The target was a core-binding (CB) domain-containing protein from Bacillota.

Target sequence: MASLIHEISSHAYSKAKHLKSPGKDESGNPVEVVRITKKSERQYKNHAIKFGLWCKENYKCRHFDDCKPHIQDYADFLIKEGYSASTIHTYLAAVCRVWNVAMDTIQKPVRHTAQNTRSRGTKASDSRKDTRREASPRLYDFASRVGLRRREYQKLSGGDLVKDKSGHLCIWVKGKGGKIQYQRILPSDIAFVRSYFEEKDADEYLFTREEIENKIDLHYLRACQAKRAYLYYLDAIRDPAFREQLIRELEVRFKDNGRELNHDQIDGIYYLHGRNRKFALEHNLPVAYNRLALMAVSVFHLSHWRLDVTVCNYILAV

Starting minibinder sequence: SAEDDFELTFFFAREKYPLFSDADKDELDDILDGVDDLGADIEDEAEFQRRVGELLAQLRALVAKH

The two are predicted to dock like this:
Amino acid sequence: MASLIHEISSHAYSKAKHLKSPGKDESGNPVEVVRITKKSERQYKNHAIKFGLWCKENYKCRHFDDCKPHIQDYADFLIKEGYSASTIHTYLAAVCRVWNVAMDTIQKPVRHTAQNTRSRGTKASDSRKDTRREASPRLYDFASRVGLRRREYQKLSGGDLVKDKSGHLCIWVKGKGGKIQYQRILPSDIAFVRSYFEEKDADEYLFTREEIENKIDLHYLRACQAKRAYLYYLDAIRDPAFREQLIRELEVRFKDNGRELNHDQIDGIYYLHGRNRKFALEHNLPVAYNRLALMAVSVFHLSHWRLDVTVCNYILAV
Amino acid sequence: SAEDDFELTFFFAREKYPLFSDADKDELDDILDGVDDLGADIEDEAEFQRRVGELLAQLRALVAKH
């Protein structure tokens, strides 16, 4: 049992999809990483082990190679048990890859193209979903504190609450193009945000598709959270020790992303000009913003490097 | 500049968000996410301003529908 499981796990690891990409180690240092995606590793391992244990139970297989002749028997078993064609294809894809068998040699149900009636046509302009908190209260309350993009909630899972290199609690986000983002949680929000991850398996999603596909204004909530973060940093950097540590943490994050923090970017005051200045004066909003606080919000809470985007799209928007 | 125009247009988009169709809400999300992506990915100032200007034009067109 343990020997068979270890053999299968080793082979599953060797067959998992490997990516070379810029990445970060556990400490946030930039490295070139040959990575098995978390999903690929889990998928191959779990499905392969299930097949192997089934082989041990049904054919007294003891070693990895003993299982290979039974892949068709497993396919037949899954059909008889009533699994969908999509599920059977998912299970067999992992098994065939791990045992190095061509998928097309296995007799299996044809995947039927389901008529996908969910068009982007809830976007056919004939219906307008409620944008208030009551439309998706769990997501609304989370988003007012963490402020991710809508697409990022789709894969947010129990294993995504982590610490960055500087020891701060963050949401781990795999963005477009496989870029890793660490979005910090403000100290006052930690207990509330952590409660969403309690009792969640590492690969268990926090939110349903229905919760995410509601049309609450997530960008507005992201802006509200950014303003809360700005005010937090503005006050916290009055302590010189905090200010110095924050600058060191920014330098680490810049370096980890192949960038160098220019201290002129964070020294002094960002002044509004042009129409943004006029807008702020007309609405009794500040026209002067602390550069270091803006950079901390940009980098740690919005995952970009530009003070102007932070002020103009987030801080002034609320 | 683009940041001046973007602020005024975004303010109108935010005020009108509940009135947008679901499709237009998705388009707004894509535009705003795109600005963040440019801020994360583009270091060259001239290229950033050119590409933000393209997104701003899309935002103005979206807001003008409402």
């Amino acid at each position: 049992m343990a020997s068979l499981i270890h053999e299968i796990s080793s082979h599953a690891y060797s067959k998992a999809k490997h990516l070379k990409s810029p990445g970060k180690d556990e400490s946030g240092n930039p490295v070139e990483v040959v990575r098995i995606t978390k999903k690929s590793e889990r998928q191959y391992k779990n499905h392969a082990i299930k097949f192997g244990l089934w082989c041990k139970e049904n054919y007294k297989c003891r070693h990895f190679d003993d299982c290979k002749p039974h892949i068709q028997d497993y396919a037949d078993f899954l059909i008889k048990e009533g699994y969908s064609a999509s599920t059977i294809h998912t299970y067999l894809a992992a098994v065939c890859r791990v045992w190095n068998v061509a998928m097309d040699t296995i007799q299996k149900p044809v995947r039927h193209t389901a008529q996908n009636t969910r068009s982007r046509g809830t976007k056919a302009s004939d219906s307008r979903k409620d944008t208030r908190r009551e439309a998706s209260p769990r997501l609304y309350d989370f988003a007012s504190r963490v402020g991710l993009r809508r697409r990022e909630y789709q894969k947010l899972s129990g294993g995504d609450l982590v610490k960055d290199k500087s020891g701060h609690l963050c949401i781990w986000v795999k963005g477009k193009g496989g870029k890793i983002q660490y979005q910090r949680i403000l100290p006052s929000d930690i207990a509330f945000v952590r409660s969403y991850f309690e009792e969640k398996d590492a690969d268990e999603y926090l939110f349903t598709r229905e919760e995410i596909e509601n049309k609450i204004d997530l960008h507005y909530l992201r802006a509200c959270q950014a303003k809360r973060a700005y005010l937090y940093y503005l006050d916290a950097i009055r302590d010189p020790a905090f200010r110095e540590q924050l600058i060191r943490e920014l330098e680490v994050r810049f370096k980890d992303n192949g960038r160098e923090l220019n201290h002129d970017q964070i020294d002094g005051i960002y002044y509004l000009h042009g129409r943004n200045r006029k807008f702020a004066l007309e609405h009794n909003l500040p026209v002067a913003y602390n550069r270091l606080a803006l950079m901390a919000v940009s980098v740690f809470h919005l995952s970009h490097w530009r003070l102007d985007v932070t002020v103009c799209n987030y801080i002034l928007a609320v | 500049s683009a940041e001046d125009d973007f602020e005024l247009t975004f303010f109108f988009a935010r005020e009108k968000y509940p009135l947008f169709s679901d499709a237009d809400k998705d388009e707004l999300d894509d535009i705003l996410d795109g600005v963040d992506d440019l801020g994360a990915d583009i270091e060259d100032e001239a290229e950033f301003q050119r590409r933000v200007g393209e997104l701003l034009a899309q935002l103005r067109a979206l807001v003008a529908k409402h």

All structures and binding outcomes here came from computed models of the complex, and none was measured.

## Design 1: positions 22 and 29

Binder helix 2 took two mutations, aspartate 22 to lysine and aspartate 29 to arginine. Asp22 had touched target Lys129 and Lys215, and Asp29 had formed a salt bridge with target Arg150. Predicted affinity went sharply down, so the start remained the running best. No reliable pose emerged. Both mutations put positive charge near basic target residues, making repulsion plausible, but their effects could not be separated.

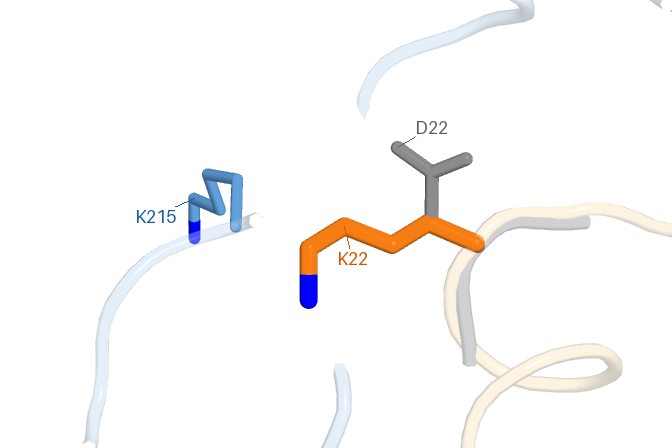
Aspartate 22 (gray) to lysine (orange), with target Lys215 (blue) and the old binder laid onto the new pose. Each close-up shows one of several predicted models, with close polar atoms joined by dashes; a bond that most other predictions lack is treated as absent in the text.

## Design 2: positions 6 and 39

The binder mutations were phenylalanine 6 to threonine in helix 1 and glycine 39 to tryptophan in helix 2. Phe6 had rested against target Asn313, and Gly39 had shared a backbone hydrogen bond with target Trp305. Relative to the running best, the pair was predicted to bind far worse. The binder could not be placed with confidence. Tryptophan may have been too bulky where the backbones met, though neither mutation was tried alone.

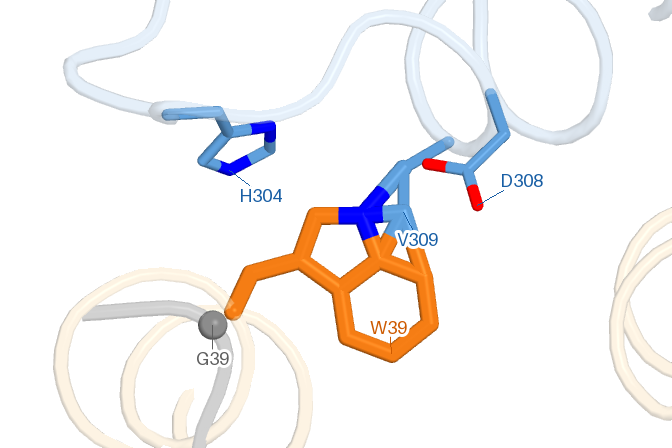
Glycine 39 to tryptophan, with target His304, Asp308 and Val309.

## Design 3: position 29

Mutating binder aspartate 29 to leucine replaced the salt-bridge partner of target Arg150 with a hydrocarbon of similar size. This greatly weakened modelled binding to the target. Leu29 still lay against Arg150, but the pose shifted. Binder Asp4, Phe6 and Leu19 lost contacts, while Glu7 gained a hydrogen bond to target Asn276. Packing apparently could not replace the charge pair.

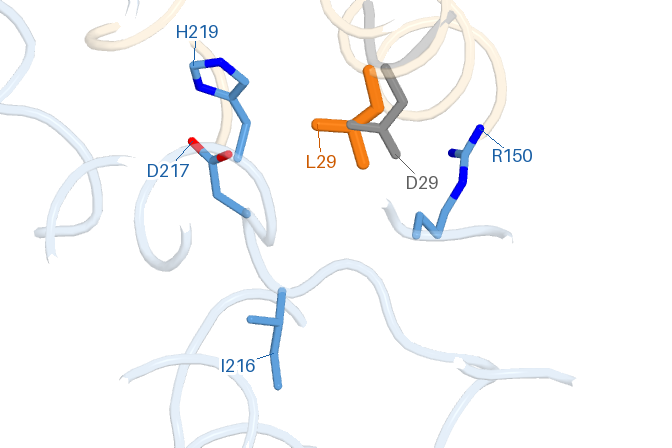
Aspartate 29 to leucine, with target Arg150, Ile216, Asp217 and His219.

## Design 4: position 35

In binder helix 2, valine 35 to asparagine changed a residue that had packed against target Val309. Carrying it, the design was expected to be a much weaker binder than the running best. Asn35 only grazed target Val309 and Asn313, and the binder shifted, losing contacts at Asp4, Phe6 and Phe10. A polar amide was probably a poor match for the hydrophobic valine opposite.

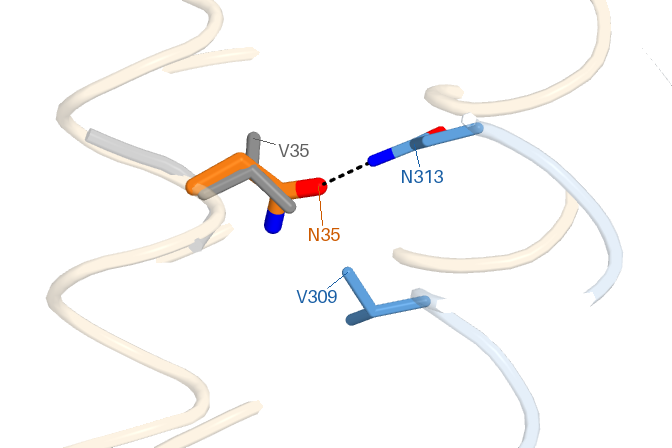
Valine 35 to asparagine, with target Val309 and Asn313.

## Design 5: position 23

Alanine 23 to tyrosine enlarged a binder helix 2 residue that had no consistent target contact. With it, computed binding came out far weaker than for the running best. There was no trustworthy pose, and the contacts did not explain the loss.

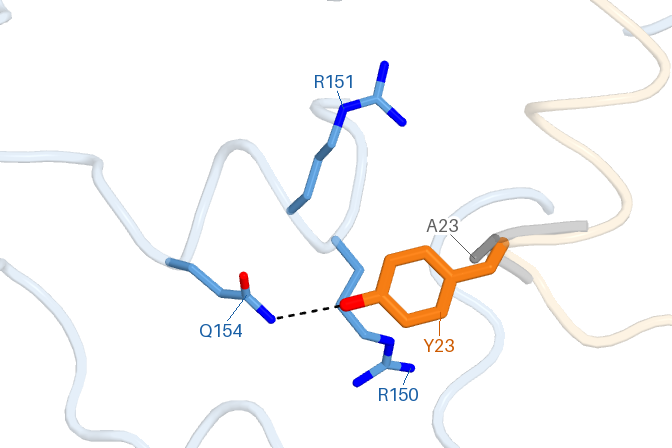
Alanine 23 to tyrosine, with target Arg150, Arg151 and Gln154.

## Design 6: position 14

Next came arginine 14 to tryptophan in binder helix 1. Arg14 had leaned on target Tyr220 and hydrogen-bonded to the backbone of target Ala317. Predicted affinity fell steeply. The binding mode was left uncertain, but a rigid indole likely could not reproduce the reach and charge of arginine.

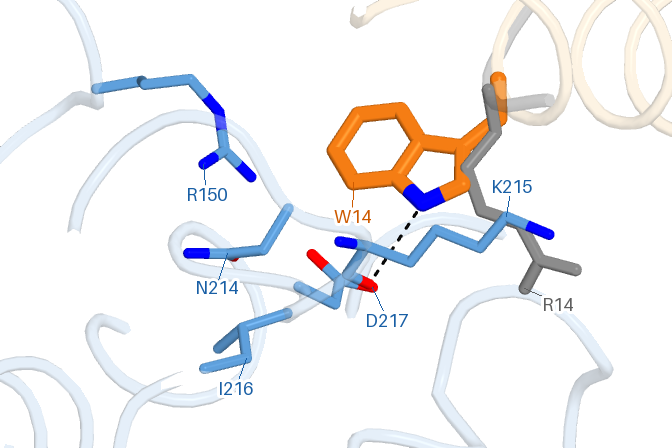
Arginine 14 to tryptophan, with target Arg150, Lys215 and Asp217.

## Design 7: positions 37 and 41

Aspartate 37 to histidine and aspartate 41 to threonine were combined in binder helix 2. The aspartates had formed salt bridges with target Arg151 and Lys179, respectively. Compared with the running best, this design was predicted to bind much worse. It gave no dependable pose. Removing both acids may have spoiled the charge match with this basic patch, though the result could not be pinned on either.

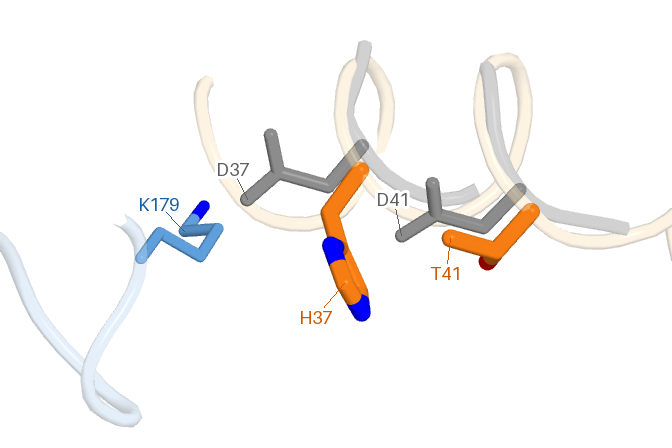
Aspartate 37 to histidine and aspartate 41 to threonine, with target Lys179.

## Design 8: position 14

Arginine 14 to valine put a short, branched side chain where the binder had reached target Tyr220 and Ala317. The mutation severely weakened predicted binding. The complex was too uncertain to read contacts from. Since large and small hydrophobic residues both fared badly here, the long, charged side chain itself probably mattered.

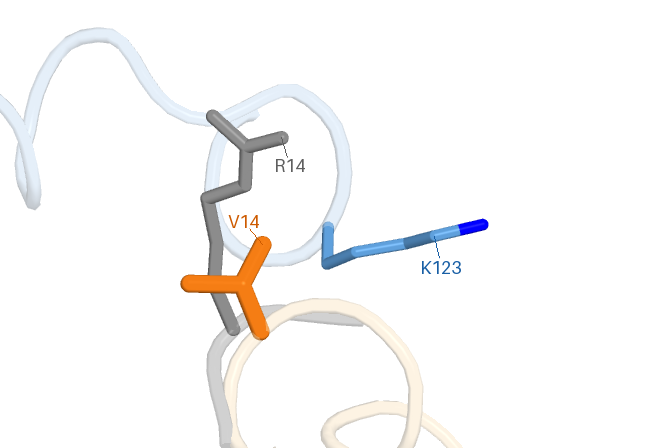
Arginine 14 to valine, with target Lys123.

## Design 9: position 19

At the end of binder helix 1, leucine 19 to phenylalanine altered a residue whose backbone had hydrogen-bonded to target Arg128. Carrying this mutation, the binder was predicted to be about as strong as the running best, and the change was not kept. Phe19 packed against Arg128 instead, while binder Asp37 lost its salt bridge to target Arg151. The gain and losses may have cancelled out.

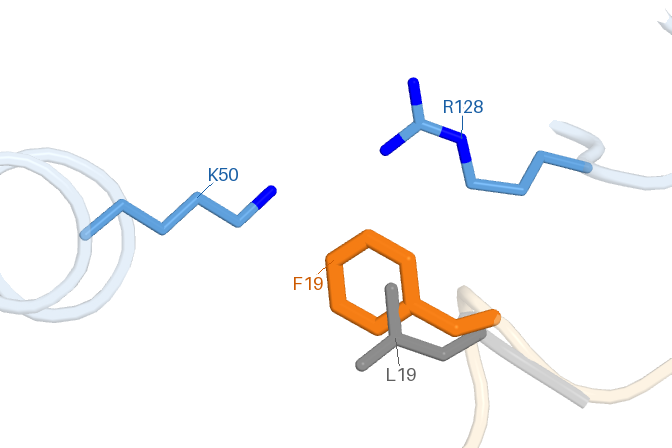
Leucine 19 to phenylalanine, with target Lys50 and Arg128.

## Design 10: position 39

Glycine 39 to glutamate added a charged side chain where the binder backbone had bonded to that of target Trp305. With glutamate there, modelled binding came out far below the running best. No convincing pose was found. As with tryptophan, the side chain may not have fitted so close to the target backbone.

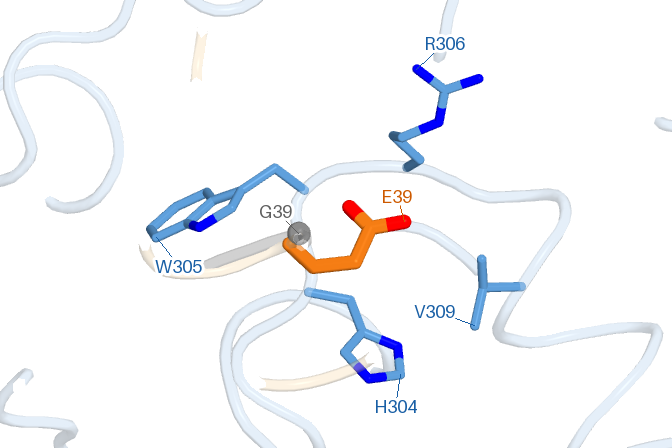
Glycine 39 to glutamate, with target His304, Trp305, Arg306 and Val309.

## Design 11: positions 5 and 41

This design paired aspartate 5 to threonine in binder helix 1 with aspartate 41 to isoleucine in helix 2. The old residues had made salt bridges to target Arg275 and Lys179, respectively. Predicted affinity stayed roughly flat, and the start remained the running best. Thr5 made no lasting contact, Ile41 just brushed target Arg259, and binder Asp4, Leu19 and Asp22 lost contacts. Both bridges therefore looked dispensable, which hinted that position 37 mattered more in design 7, although the replacement at 41 differed.

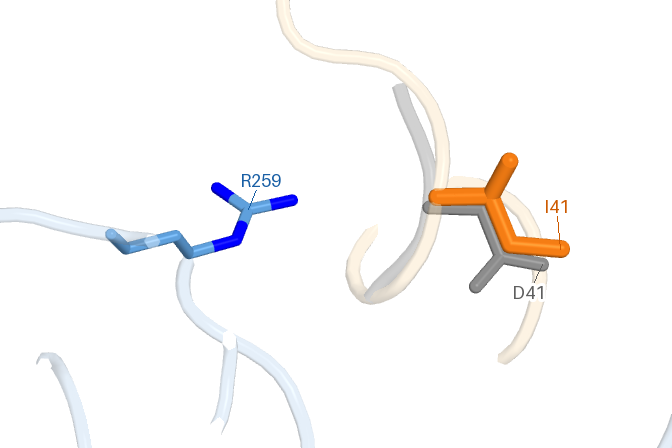
Aspartate 41 to isoleucine, with target Arg259.

## Design 12: position 17

The mutation was tyrosine 17 to isoleucine in binder helix 1. Tyr17 had lain against target Thr131 and Asp217 and hydrogen-bonded to the backbone of target Lys215. Relative to the running best, the variant was expected to bind far worse. Its placement was unreliable. Isoleucine lacks both the ring and the hydroxyl, so it probably could not sustain those contacts.

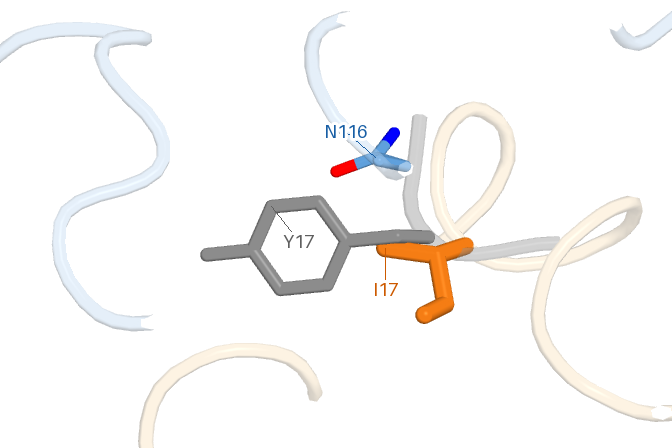
Tyrosine 17 to isoleucine, with target Asn116.

## Design 13: positions 3 and 39

Glutamate 3 to tyrosine in binder helix 1 came together with glycine 39 to alanine. Glu3 had sat near the like charge of target Asp308, and Gly39 had bonded to the backbone of target Trp305. The pair greatly strengthened predicted binding, and this design became the running best.

Tyr3 packed against target Asp308, Val309 and Cys312 and hydrogen-bonded to Asn313, while Ala39 nestled against target His304, Arg306 and Val309. The pose shifted, adding contacts at binder Glu7, Phe10 and Phe11 and dropping some at Asp4, Phe6 and Arg14. Tyrosine plausibly traded repulsion for packing, and a methyl group may have fitted where tryptophan and glutamate could not. Neither mutation was isolated, so the credit belonged to the pair.

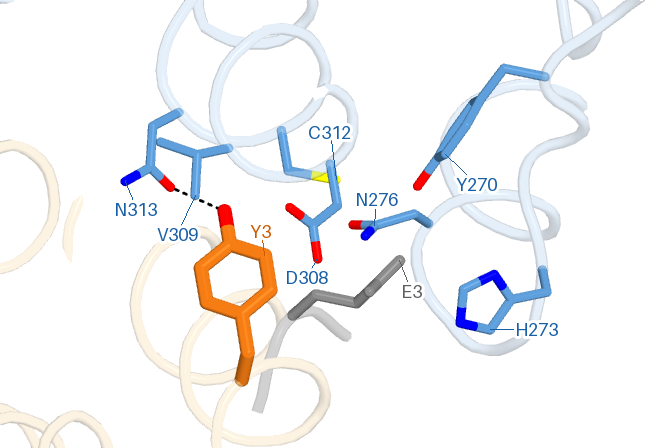
Glutamate 3 to tyrosine, with target Asp308, Val309, Cys312 and Asn313.

## Design 14: position 29

On that background, aspartate 29 to glutamate lengthened a binder acid that had paired with target Arg150 but also lain near target Asp217. Carrying it, the binder was predicted to be stronger than the running best, and took its place. Glu29 kept the salt bridge and also packed against Arg150. The pose moved, and binder Glu7 lost its hydrogen bond to target Asn276. The extra methylene likely eased repulsion from Asp217 while preserving the negative charge that leucine and arginine lacked.

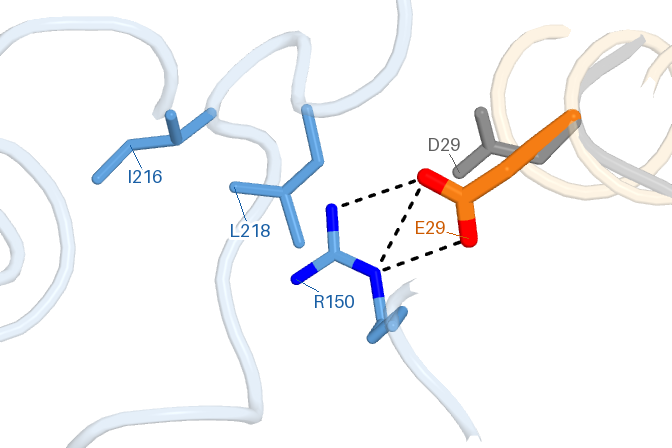
Aspartate 29 to glutamate, with target Arg150, Ile216 and Leu218.

## Design 15: position 7

Glutamate 7 to alanine shortened a binder helix 1 residue that had touched target Cys312. With alanine, computed binding came out stronger than for the running best, and the mutation was carried forward. Ala7 still touched Cys312, now joined by binder Phe11. The backbone of binder Asp4 bonded to target Asn276, and binder Asp26 paired with target Arg118. In exchange, binder Tyr3 lost a hydrogen bond to the backbone of target Asp308, and binder Asp33 lost its bridge to target Arg151. A small, neutral residue probably let helix 1 settle more snugly against this uncharged spot.

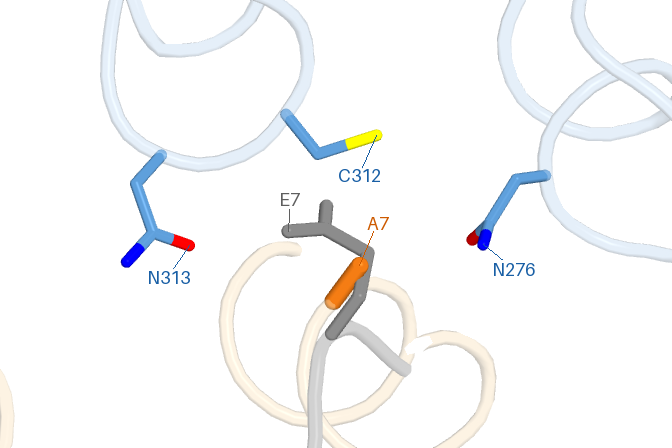
Glutamate 7 to alanine, with target Asn276, Cys312 and Asn313.

## Design 16: positions 21 and 32

Serine 21 to threonine in a binder loop accompanied leucine 32 to methionine in helix 2. Ser21 had made no regular target contact, and Leu32 had rested on target His219. Predicted affinity was essentially unchanged, so neither mutation was kept. Thr21 likewise found no steady partner, while Met32 reached target Asn313 as well as His219. Binder Asp33 regained its bridge to target Arg151, but binder Asp26, Glu29 and Asp30 lost theirs to target Arg118, perhaps offsetting the gains.

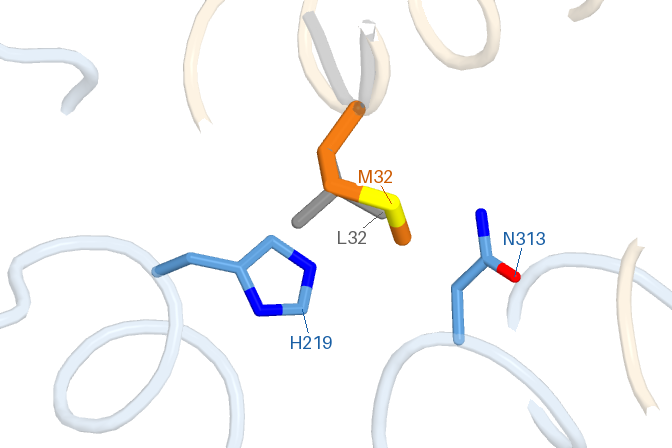
Leucine 32 to methionine, with target His219 and Asn313.

## The overall best and what the predictions favored

Design 15 was the best overall, with far stronger predicted binding than the start. It carried glutamate 3 to tyrosine, glutamate 7 to alanine, aspartate 29 to glutamate and glycine 39 to alanine.

Final sequence: SAYDDFALTFFFAREKYPLFSDADKDELEDILDGVDDLAADIEDEAEFQRRVGELLAQLRALVAKH

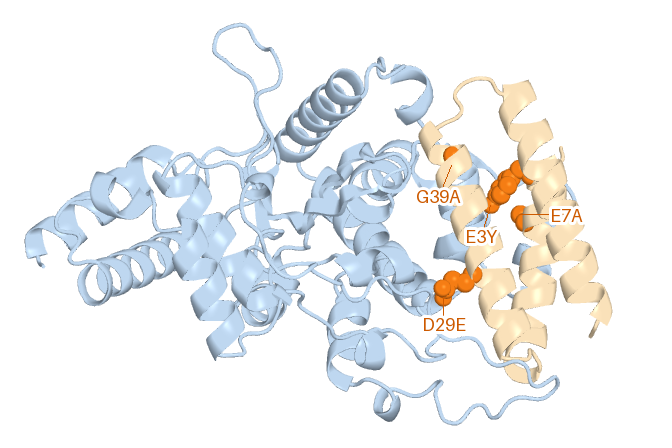
The final complex, with the target pale blue, the binder pale orange and the side chains that differ from the start as orange spheres.

On binder helix 1, the predictions favored aromatic Tyr3, Phe10 and Phe11 around a small Ala7, together covering the target's stretch from Asp308 to Ala317. They also favored keeping binder Arg14 and Tyr17, both of which ended up against target Asp217.

On helix 2, they favored acids facing the target's basic residues, most clearly binder Glu29 opposite Arg150. In the final model, binder Asp26 and Asp30 also paired with target Arg118, Asp36 with target Arg149 and Arg222, and Asp37 with target Arg151 and Lys176. Among these acids, the binder did best with hydrophobic Val35 against target Val309 and a very small residue at 39 beside target Trp305.

The binder changes to avoid, going by the predictions, were loss of the negative charge at 29, hydrophobic replacements at 14, isoleucine at 17, a polar amide at 35, and large side chains at 23 or 39.